User: The target is a DUF6894 family protein from Nitrobacteraceae.

Target sequence: MTRYFFPLLGGIRLSDDSGIDLPNRGAAIEHAARIARGVAKGTPNYAGPSRFVVVINESGEEVFRAPVQHRN

Starting antibody Fv, numbered sequentially along each chain: VH: QVQLVESGPEMRKPGESLKISCKTSGYTNKYGFIAWVRQLPGKGLQWMGIIDLFFGETRYHPSVQGHVTMSTDSSLTTAYLQWSSLKASDTGIYYCARISISMKSLEVKASWGQGTLVTVSS VL: DIQLTQSPDSLAVSLGERATINCKSSQSLYNGYFKKNFLAWYQHKSGQPPKLLFFWASNRASGVSDRFSGSGSGTDFTLTIDNLQAEDVALYYCQHFNGDSGNFGQGTKLEIK

Structure prediction before any mutation:
């Protein structure tokens, strides 16, 4: 279990200073994708190329970013 | 545990430059956002904008766009607010703030600097 | 851009009575993912940084007296202070806090009558 952080970037800009313990990087990437899909559905007119859920590890490094996009 | 410590009070004349700082600590990732908020004499709190510490991307309130510059240091732990040419109407108190959310519980916390008094007079 | 209008601009209330402050936004602050309204309330006393009272419109921040309550949704929000105390004299602000635009209401000055 490692702590990962999921700040929101773009039209919603919120810091995540608490994080979530997850088993590995793959789980963190899937969690970010789930957040990104949820935000896209729940926030009207939020589509854009600069909107992301970012995955940050315990060392403070960005390991992935999930785009917040409209579904086709 | 999140702490924001601002630089000390400043006195300047109109037309002079100024850079004030907000040092952040108490969180494990260096990614996040710092907002700048000011209070001018006899006025309420005014949101000036926000900077993404990781990218350096900024959003400015239209009333300060082109007048101030927000930036960060290479360690991504200090946010700056800078004027190339101060006006007397810039006199006021300048706060930095960080709004944190737990993506698990949705608890929200706000951390504020102590405020930097900027006095601009002849 | 989201504008917040508070009412009244100032009010004077007797000790022990109820103070009511309203905030109206130009757009709904509700977010369907969070299922919450992006509305915060702040207390600001001279010489101190602003103090968060409520987030998500009605969620009490740590260390805030239960005499305070926040309510409302969408575009209309209310801060209520019951049993007013001398220490409650301050400026009060609502804020939209989604991070891309963080506008405050114009503020409400609360005084003891």
């Amino acid at each position: 279990m490692t702590r990962y952080f999921f700040p929101l970037l773009g039209g919603i800009r919120l810091s995540d200073d608490s994080g979530i313990d997850l088993p590995n990087r793959g789980a963190a990437i899937e969690h970010a994708a789930r957040i990104a899909r949820g935000v896209a559905k729940g926030t009207p007119n939020y589509a854009g190329p600069s909107r992301f859920v970012v995955v940050i590890n315990e060392s403070g490094e960005e390991v992935f970013r999930a785009p917040v996009q409209h579904r086709n | 545990q999140v702490q924001l410590v601002e630089s000390g009070p400043e006195m300047r004349k109109p037309g002079e430059s100024l850079k004030i700082s907000c040092k952040t600590s108490g969180y494990t990732n260096k990614y996040g956002f710092i907002a700048w908020v000011r209070q001018l004499p006899g006025k309420g709190l005014q949101w000036m904008g926000i900077i993404d510490l990781f990218f350096g991307e900024t959003r400015y309130h239209p009333s300060v766009q082109g007048h101030v510059t927000m930036s960060t240091d290479s360690s991504l732990t200090t946010a700056y607010l800078q004027w190339s040419s101060l006006k007397a109407s810039d006199t006021g108190i300048y706060y930095c703030a960080r709004i944190s959310i737990s993506m698990k519980s949705l608890e929200v916390k706000a951390s504020w600097g102590q405020g930097t008094l900027v006095t601009v007079s002849s | 851009d989201i504008q917040l209008t508070q009412s009244p601009d100032s009010l004077a209330v007797s000790l022990g009575e109820r103070a009511t402050i309203n905030c109206k936004s130009s757009q709904s602050l509700y977010n369907g993912y969070f299922k919450k309204n992006f509305l915060a309330w702040y207390q600001h006393k001279s010489g101190q940084p602003p103090k968060l009272l409520f987030f998500w419109a009605s969620n009490r921040a740590s260390g805030v007296s239960d005499r305070f309550s926040g309510s409302g949704s969408g575009t209309d929000f209310t801060l209520t202070i019951d049993n007013l105390q001398a220490e409650d004299v301050a400026l009060y602000y609502c804020q939209h806090f989604n991070g891309d635009s963080g506008n405050f209401g114009q503020g409400t000055k609360l005084e003891i009558k």

Model: All structures and binding effects here are computed estimates, untested by experiment.

User: The first candidate changes heavy I to F at position 101 and light N to D at 31. Heavy I101, in CDR-H3, touches target L14 and pairs backbones with S15; light N31 hydrogen-bonds to target T43. Would this tighten or loosen the grip?

Model: Tighten it, by prediction, so this becomes the working design. Heavy F101 lies against target L14 and S15, its backbone now pairing with D17, while light D31 keeps the T43 bond. Nearby, heavy S102 and M103 gain hydrogen bonds to target S18 and D16. The larger ring may seat CDR-H3 better, though either mutation could contribute.

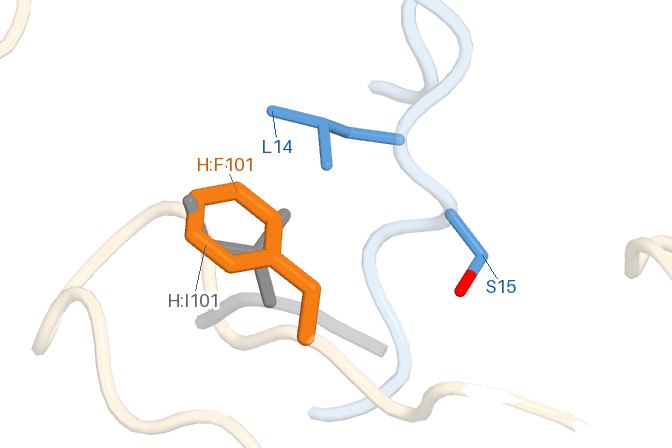
Heavy I to F at 101 beside target L14 and S15, with the old side chain gray, the new one orange and target residues blue. Throughout, dashed lines are the polar contacts of just the one model drawn; the text follows the consensus of the predictions, so the two can differ.

User: Heavy F55 rests on target L9 and R65, and light D100 forms a salt bridge with target R13. True or false: heavy F to I at 55 with light D to M at 100 would boost affinity.

Model: False; predicted affinity goes down. Heavy I55 only grazes target R65, and light M100 touches G11 but cannot pair with R13's charge. Either loss could be responsible.

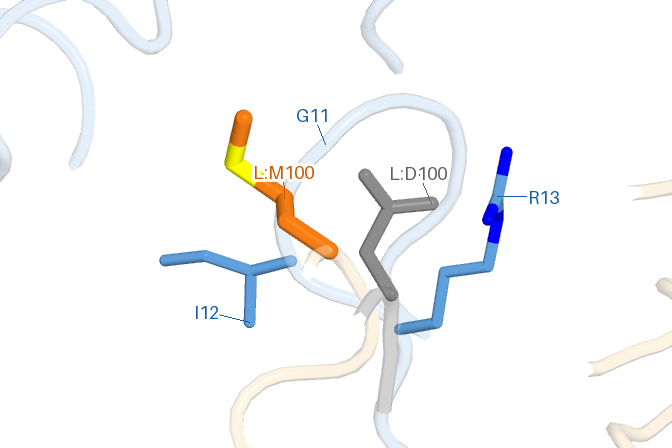
Light D to M at 100, with target G11, I12 and R13.

User: Imagine the working design with heavy Y to V at 31 and heavy F to A at 55. Heavy Y31 covers target F5, P7, S15 and I56 and bonds to D16's backbone; heavy F55 touches L9 and R65. How would affinity compare?

Model: It is predicted to be roughly unchanged, and the working design stays. Heavy V31 retains target F5 and I56. Heavy A55 contributes little, but neighboring F54 picks up target L9 and V54, perhaps compensating. That makes the lost salt bridge the likelier problem in the previous candidate.

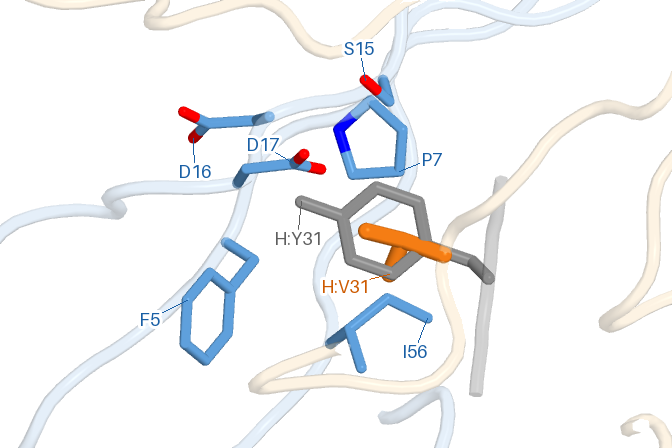
Heavy Y to V at 31, near target F5, P7, D16 and I56.

User: Take heavy Y to F at 31, heavy K to S at 104 and light N to T at 59. Heavy Y31 has those same contacts, heavy K104 skims target S18 and G19, and light N59 makes no lasting contact. Tighter or looser?

Model: Tighter in the model, and all three mutations carry forward. Heavy F31 sits on target F5 and I56, while the other two positions remain peripheral. A ring without a hydroxyl may suit that hydrophobic strand surface, but the contacts don't clearly explain the gain.

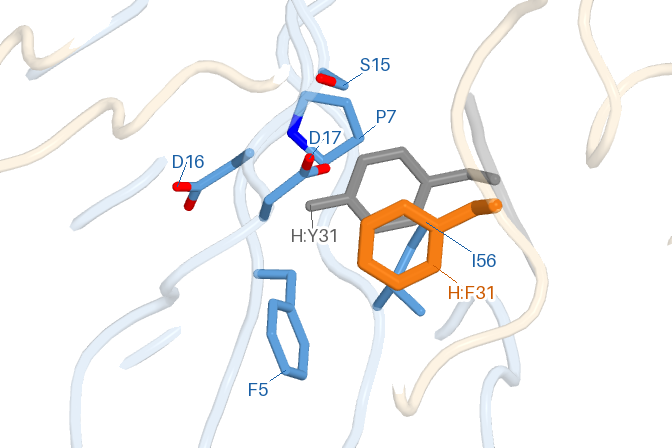
Heavy Y to F at 31, near target F5, P7, D16 and I56.

User: Heavy F33 lies against target R13, and light F34 against target L8 and L14. True or false: heavy F to Y at 33 with light F to L at 34 would raise affinity.

Model: False; computed affinity falls sharply. Heavy Y33 hardly reaches target R13, and light L34 loses L8. The added hydroxyl may fit poorly, or leucine may be too small to span both target leucines.

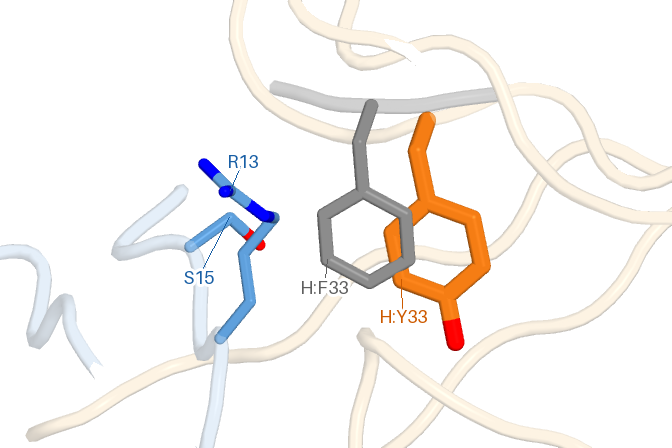
Heavy F to Y at 33, with target R13 and S15.

User: Suppose the only differences are heavy S to N at 100 and heavy S to Y at 102. These serines hydrogen-bond to target D17 and S18, respectively. How does affinity compare?

Model: It is expected to be much lower. Heavy N100 just brushes target S15 and D17, and heavy Y102 leans on D17. Both hydrogen bonds disappear, and packing apparently cannot replace them along this polar loop.

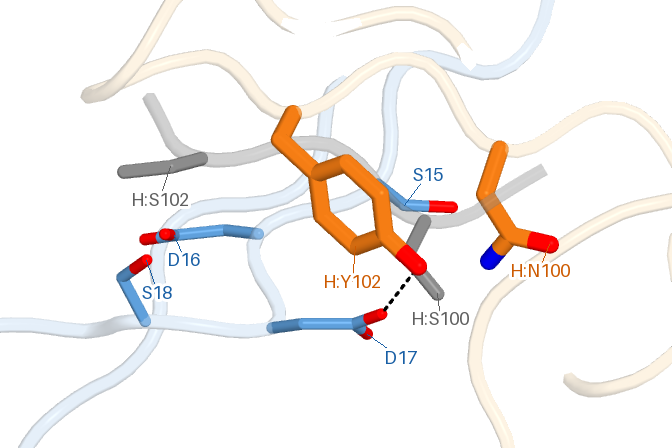
Heavy S to N at 100 and S to Y at 102, along target S15 to S18.

User: Heavy S104 skims target S18 and G19, and light F38 rests on target L14. Would heavy S to A at 104 with light F to I at 38 tighten or loosen the grip?

Model: Loosen it greatly, the prediction says. Heavy A104 makes no stable contact, and light I38 leaves target L14, only grazing I12. Since the serine touched so little, the lost ring is the stronger suspect.

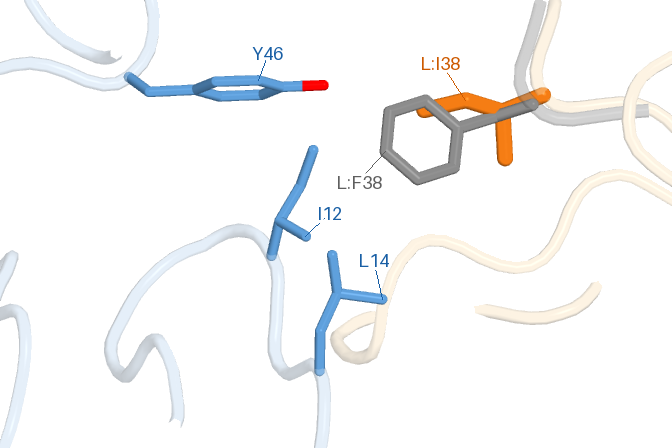
Light F to I at 38, near target I12, L14 and Y46.

User: True or false: heavy G to F at 32 with light F to I at 38 would improve affinity. The glycine brushes target S15, and the phenylalanine sits on target L14.

Model: False; modelled affinity drops steeply. Neither new side chain holds a contact with the target. Two large losses now share light I38, suggesting that target L14 needs the ring's reach, although replacing glycine could also distort CDR-H1.

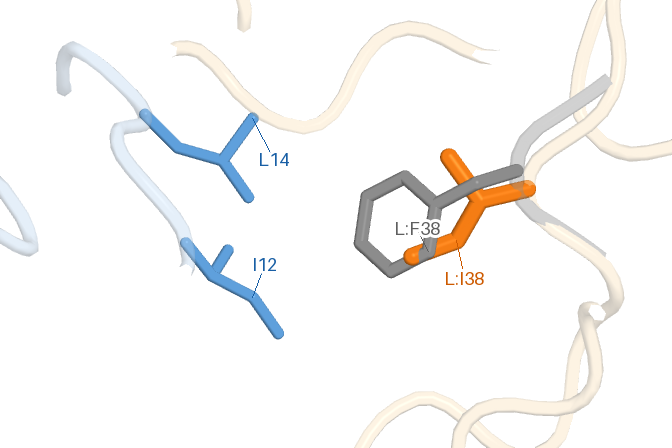
Light F to I at 38, with target I12 and L14.

User: Picture heavy F to Y at 31 with light G to L at 99. Heavy F31 touches target F5 and I56; light G99 is barely in contact with target R13. Where would affinity stand?

Model: Below the working design's, by prediction. Light L99 gains packing on target R13, but heavy Y31 trades F5 and I56 for G60. Leaving the hydrophobic patch may be costly, as may losing a flexible glycine in CDR-L3.

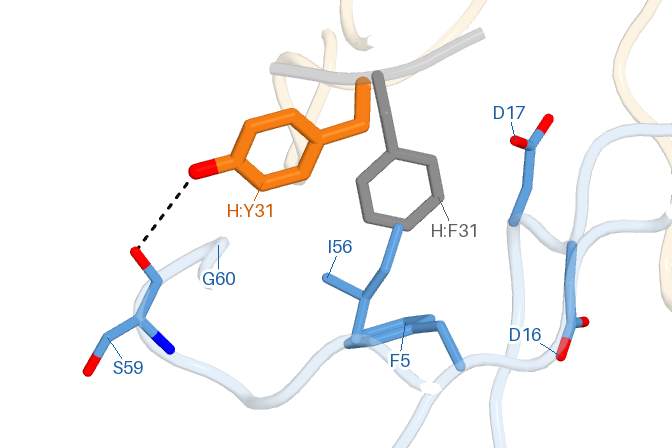
Heavy F to Y at 31, near target F5, I56 and G60.

User: Heavy F101 covers target L14 and S15 and pairs backbones with D17; light D100 bridges to target R13. Would heavy F to I at 101 with light D to V at 100 strengthen or weaken the hold?

Model: The model has it much weaker. Heavy I101 keeps only target L14, and light V100 touches G11 and I12 without the salt bridge. Both CDR3 loops seem to lose an anchor, so the cost can't be divided between them.

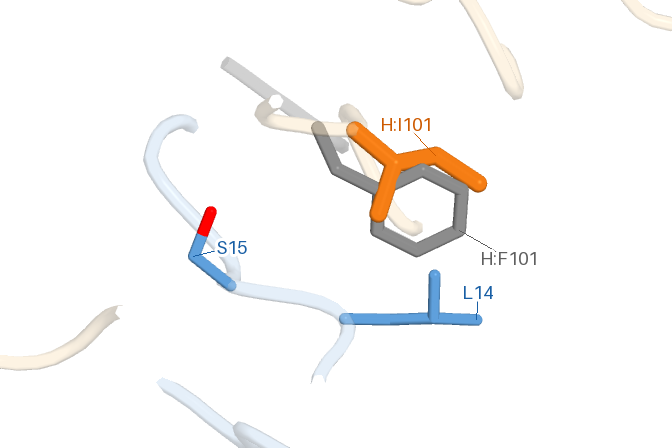
Heavy F to I at 101, beside target L14 and S15.

User: True or false: heavy F to S at 33, heavy F to Y at 54 and light N to G at 98 would boost affinity. Heavy F33 touches target R13, and heavy F54 touches I56, G60 and E62. Light N98 touches target I12 and pairs backbones with R13.

Model: False; predicted affinity declines. Heavy S33 and Y54 scarcely reach target R13 and E62, respectively. Light G98 preserves the backbone bond but loses target I12. Packing thins at all three sites, which plausibly explains the decline.

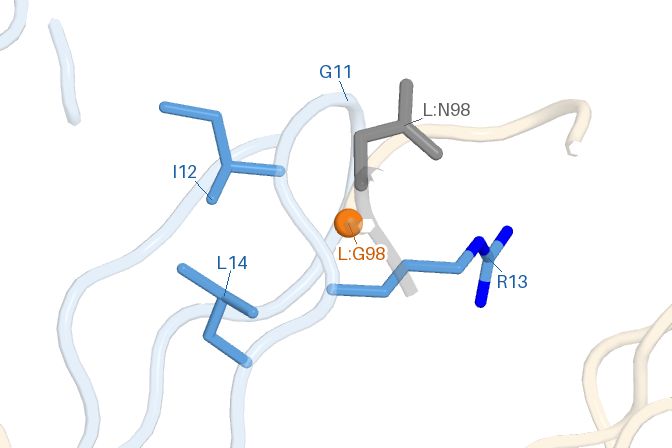
Light N to G at 98, along target G11 to L14.

User: Imagine heavy F to Y at 31 with light Y to F at 33. Heavy F31 rests on target F5 and I56. Light Y33 lies on the target helix at I35, G38, V39 and G42, with a backbone bond to G42. How would affinity compare?

Model: It is computed to be lower. Heavy Y31 loses target F5 again, and light F33 keeps the helix contacts except G42. That bond involves backbone atoms, not the hydroxyl, so its loss may reflect a shifted loop.

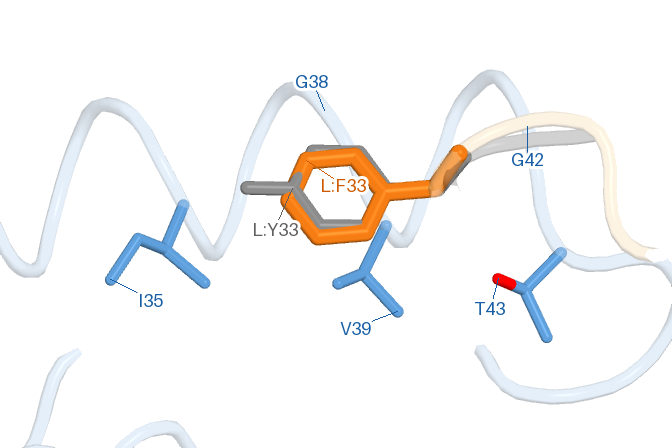
Light Y to F at 33, with target I35, G38, V39 and G42.

User: What about heavy F to I at 101 with light Y to F at 33? The old rings touch target L14 and S15, and the helix, respectively. Tighter or looser?

Model: Far looser, as modelled. Light F33 again loses target G42, while heavy I101 pairs backbones with S15 instead of D17. Heavy F31, F54 and F55 also shed contacts. Both reversals at heavy 101 accompany large losses, suggesting that its ring helps position the heavy chain.

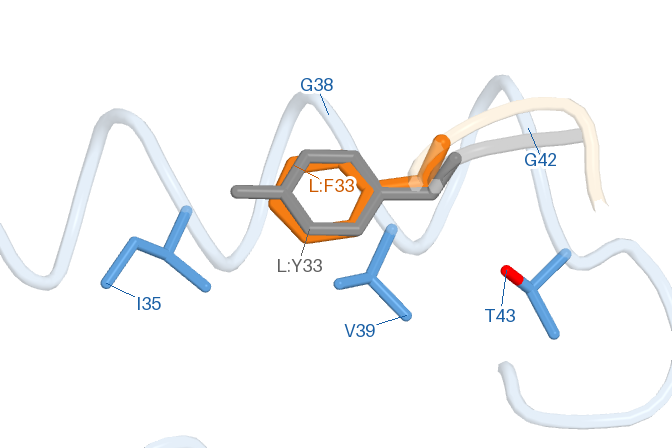
Light Y to F at 33, along the target helix from I35 to T43.

User: Heavy I99 grazes target S15 and D17; light N98 touches target I12 and pairs backbones with R13. True or false: heavy I to K at 99 with light N to M at 98 would raise affinity.

Model: False; expected affinity falls a long way. Heavy K99 forms no salt bridge with target D17, and light M98 keeps I12 but loses the backbone bond. That bond may matter, or lysine may disturb the base of CDR-H3.

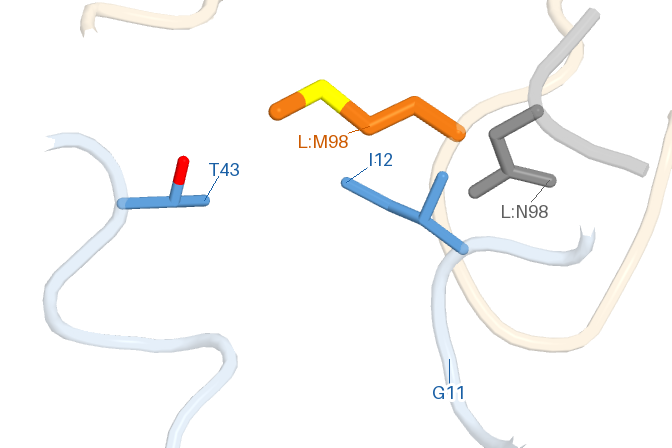
Light N to M at 98, near target G11, I12 and T43.

User: Consider heavy F to R at 55 with light Y to R at 33. Heavy F55 now touches target L9 and V54, and light Y33 covers the helix. How would affinity compare?

Model: It is predicted to be much lower. The complex cannot be modelled reliably, so the new contacts are unknown. Charged side chains probably suit these largely nonpolar surfaces poorly.

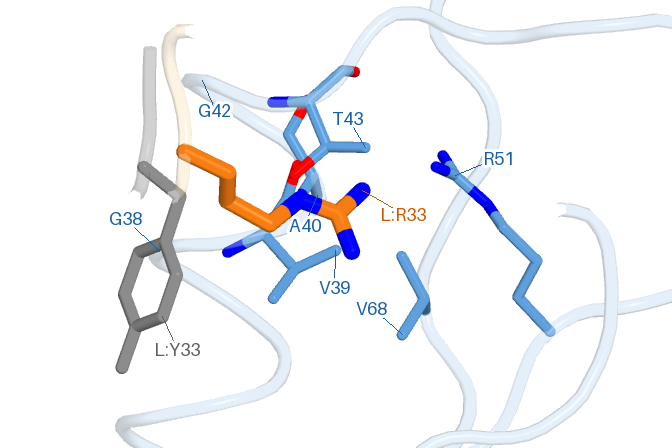
Light Y to R at 33, laid onto the working design's pose near target G38, V39 and G42.

User: Heavy F54 touches target I56, G60 and E62, and heavy S100 hydrogen-bonds to target D17. Would heavy F to Y at 54 with heavy S to E at 100 tighten or loosen the grip?

Model: Tighten it, by prediction, and both mutations are kept. Heavy Y54 holds target I56 and G60 and adds hydrogen bonds to the backbones of G60 and E62. Heavy E100 packs against target D17 despite their like charges, which offers no obvious benefit. The tyrosine is the likelier contributor, though it makes no such bonds in its earlier candidate, so its surroundings seem to matter.

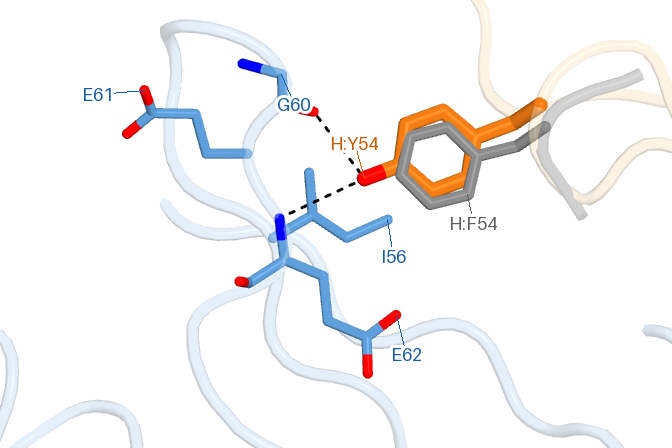
Heavy F to Y at 54, with target I56, G60, E61 and E62.

User: Which design comes out best, and what does this target want?

Model: That last candidate is best, with a confidently modelled interface and predicted binding far stronger than at the start. It carries heavy F31, Y54, E100, F101 and S104, and light D31 and T59.

Final sequence: VH: QVQLVESGPEMRKPGESLKISCKTSGYTNKFGFIAWVRQLPGKGLQWMGIIDLYFGETRYHPSVQGHVTMSTDSSLTTAYLQWSSLKASDTGIYYCARIEFSMSSLEVKASWGQGTLVTVSS VL: DIQLTQSPDSLAVSLGERATINCKSSQSLYDGYFKKNFLAWYQHKSGQPPKLLFFWASTRASGVSDRFSGSGSGTDFTLTIDNLQAEDVALYYCQHFNGDSGNFGQGTKLEIK

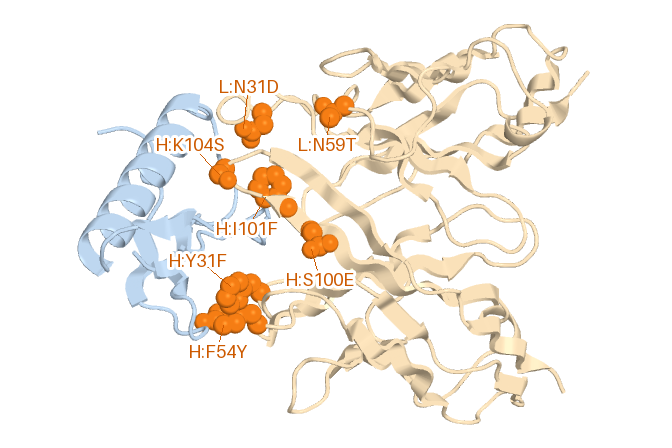
The final complex, with the target pale blue, the binder pale orange and side chains that differ from the start as orange spheres.

The predictions favor aromatic rings around the target's exposed hydrophobic residues: heavy F101 and light F34 and F38 around L14, heavy F31 on F5 and I56, and light Y33 on the helix. Heavy Y54 can add hydrogen bonds at the edge of the I56 patch, while heavy 55 tolerates alanine in one combination.

They also favor matched polar partners along the target loop from G11 to S18. Target R13 takes salt bridges from light D100 and heavy D52 and E57, packing from heavy F33, and a backbone bond from light N98. Target D17 pairs with heavy R98 and the backbone of heavy F101, and target S18 with the small hydroxyl of heavy S102.

Since every candidate combines mutations, individual roles remain inferences. The predictions nonetheless argue against shrinking the rings around target L14, replacing light D100 with a hydrophobic residue, crowding heavy 102, or putting arginine on the nonpolar patches.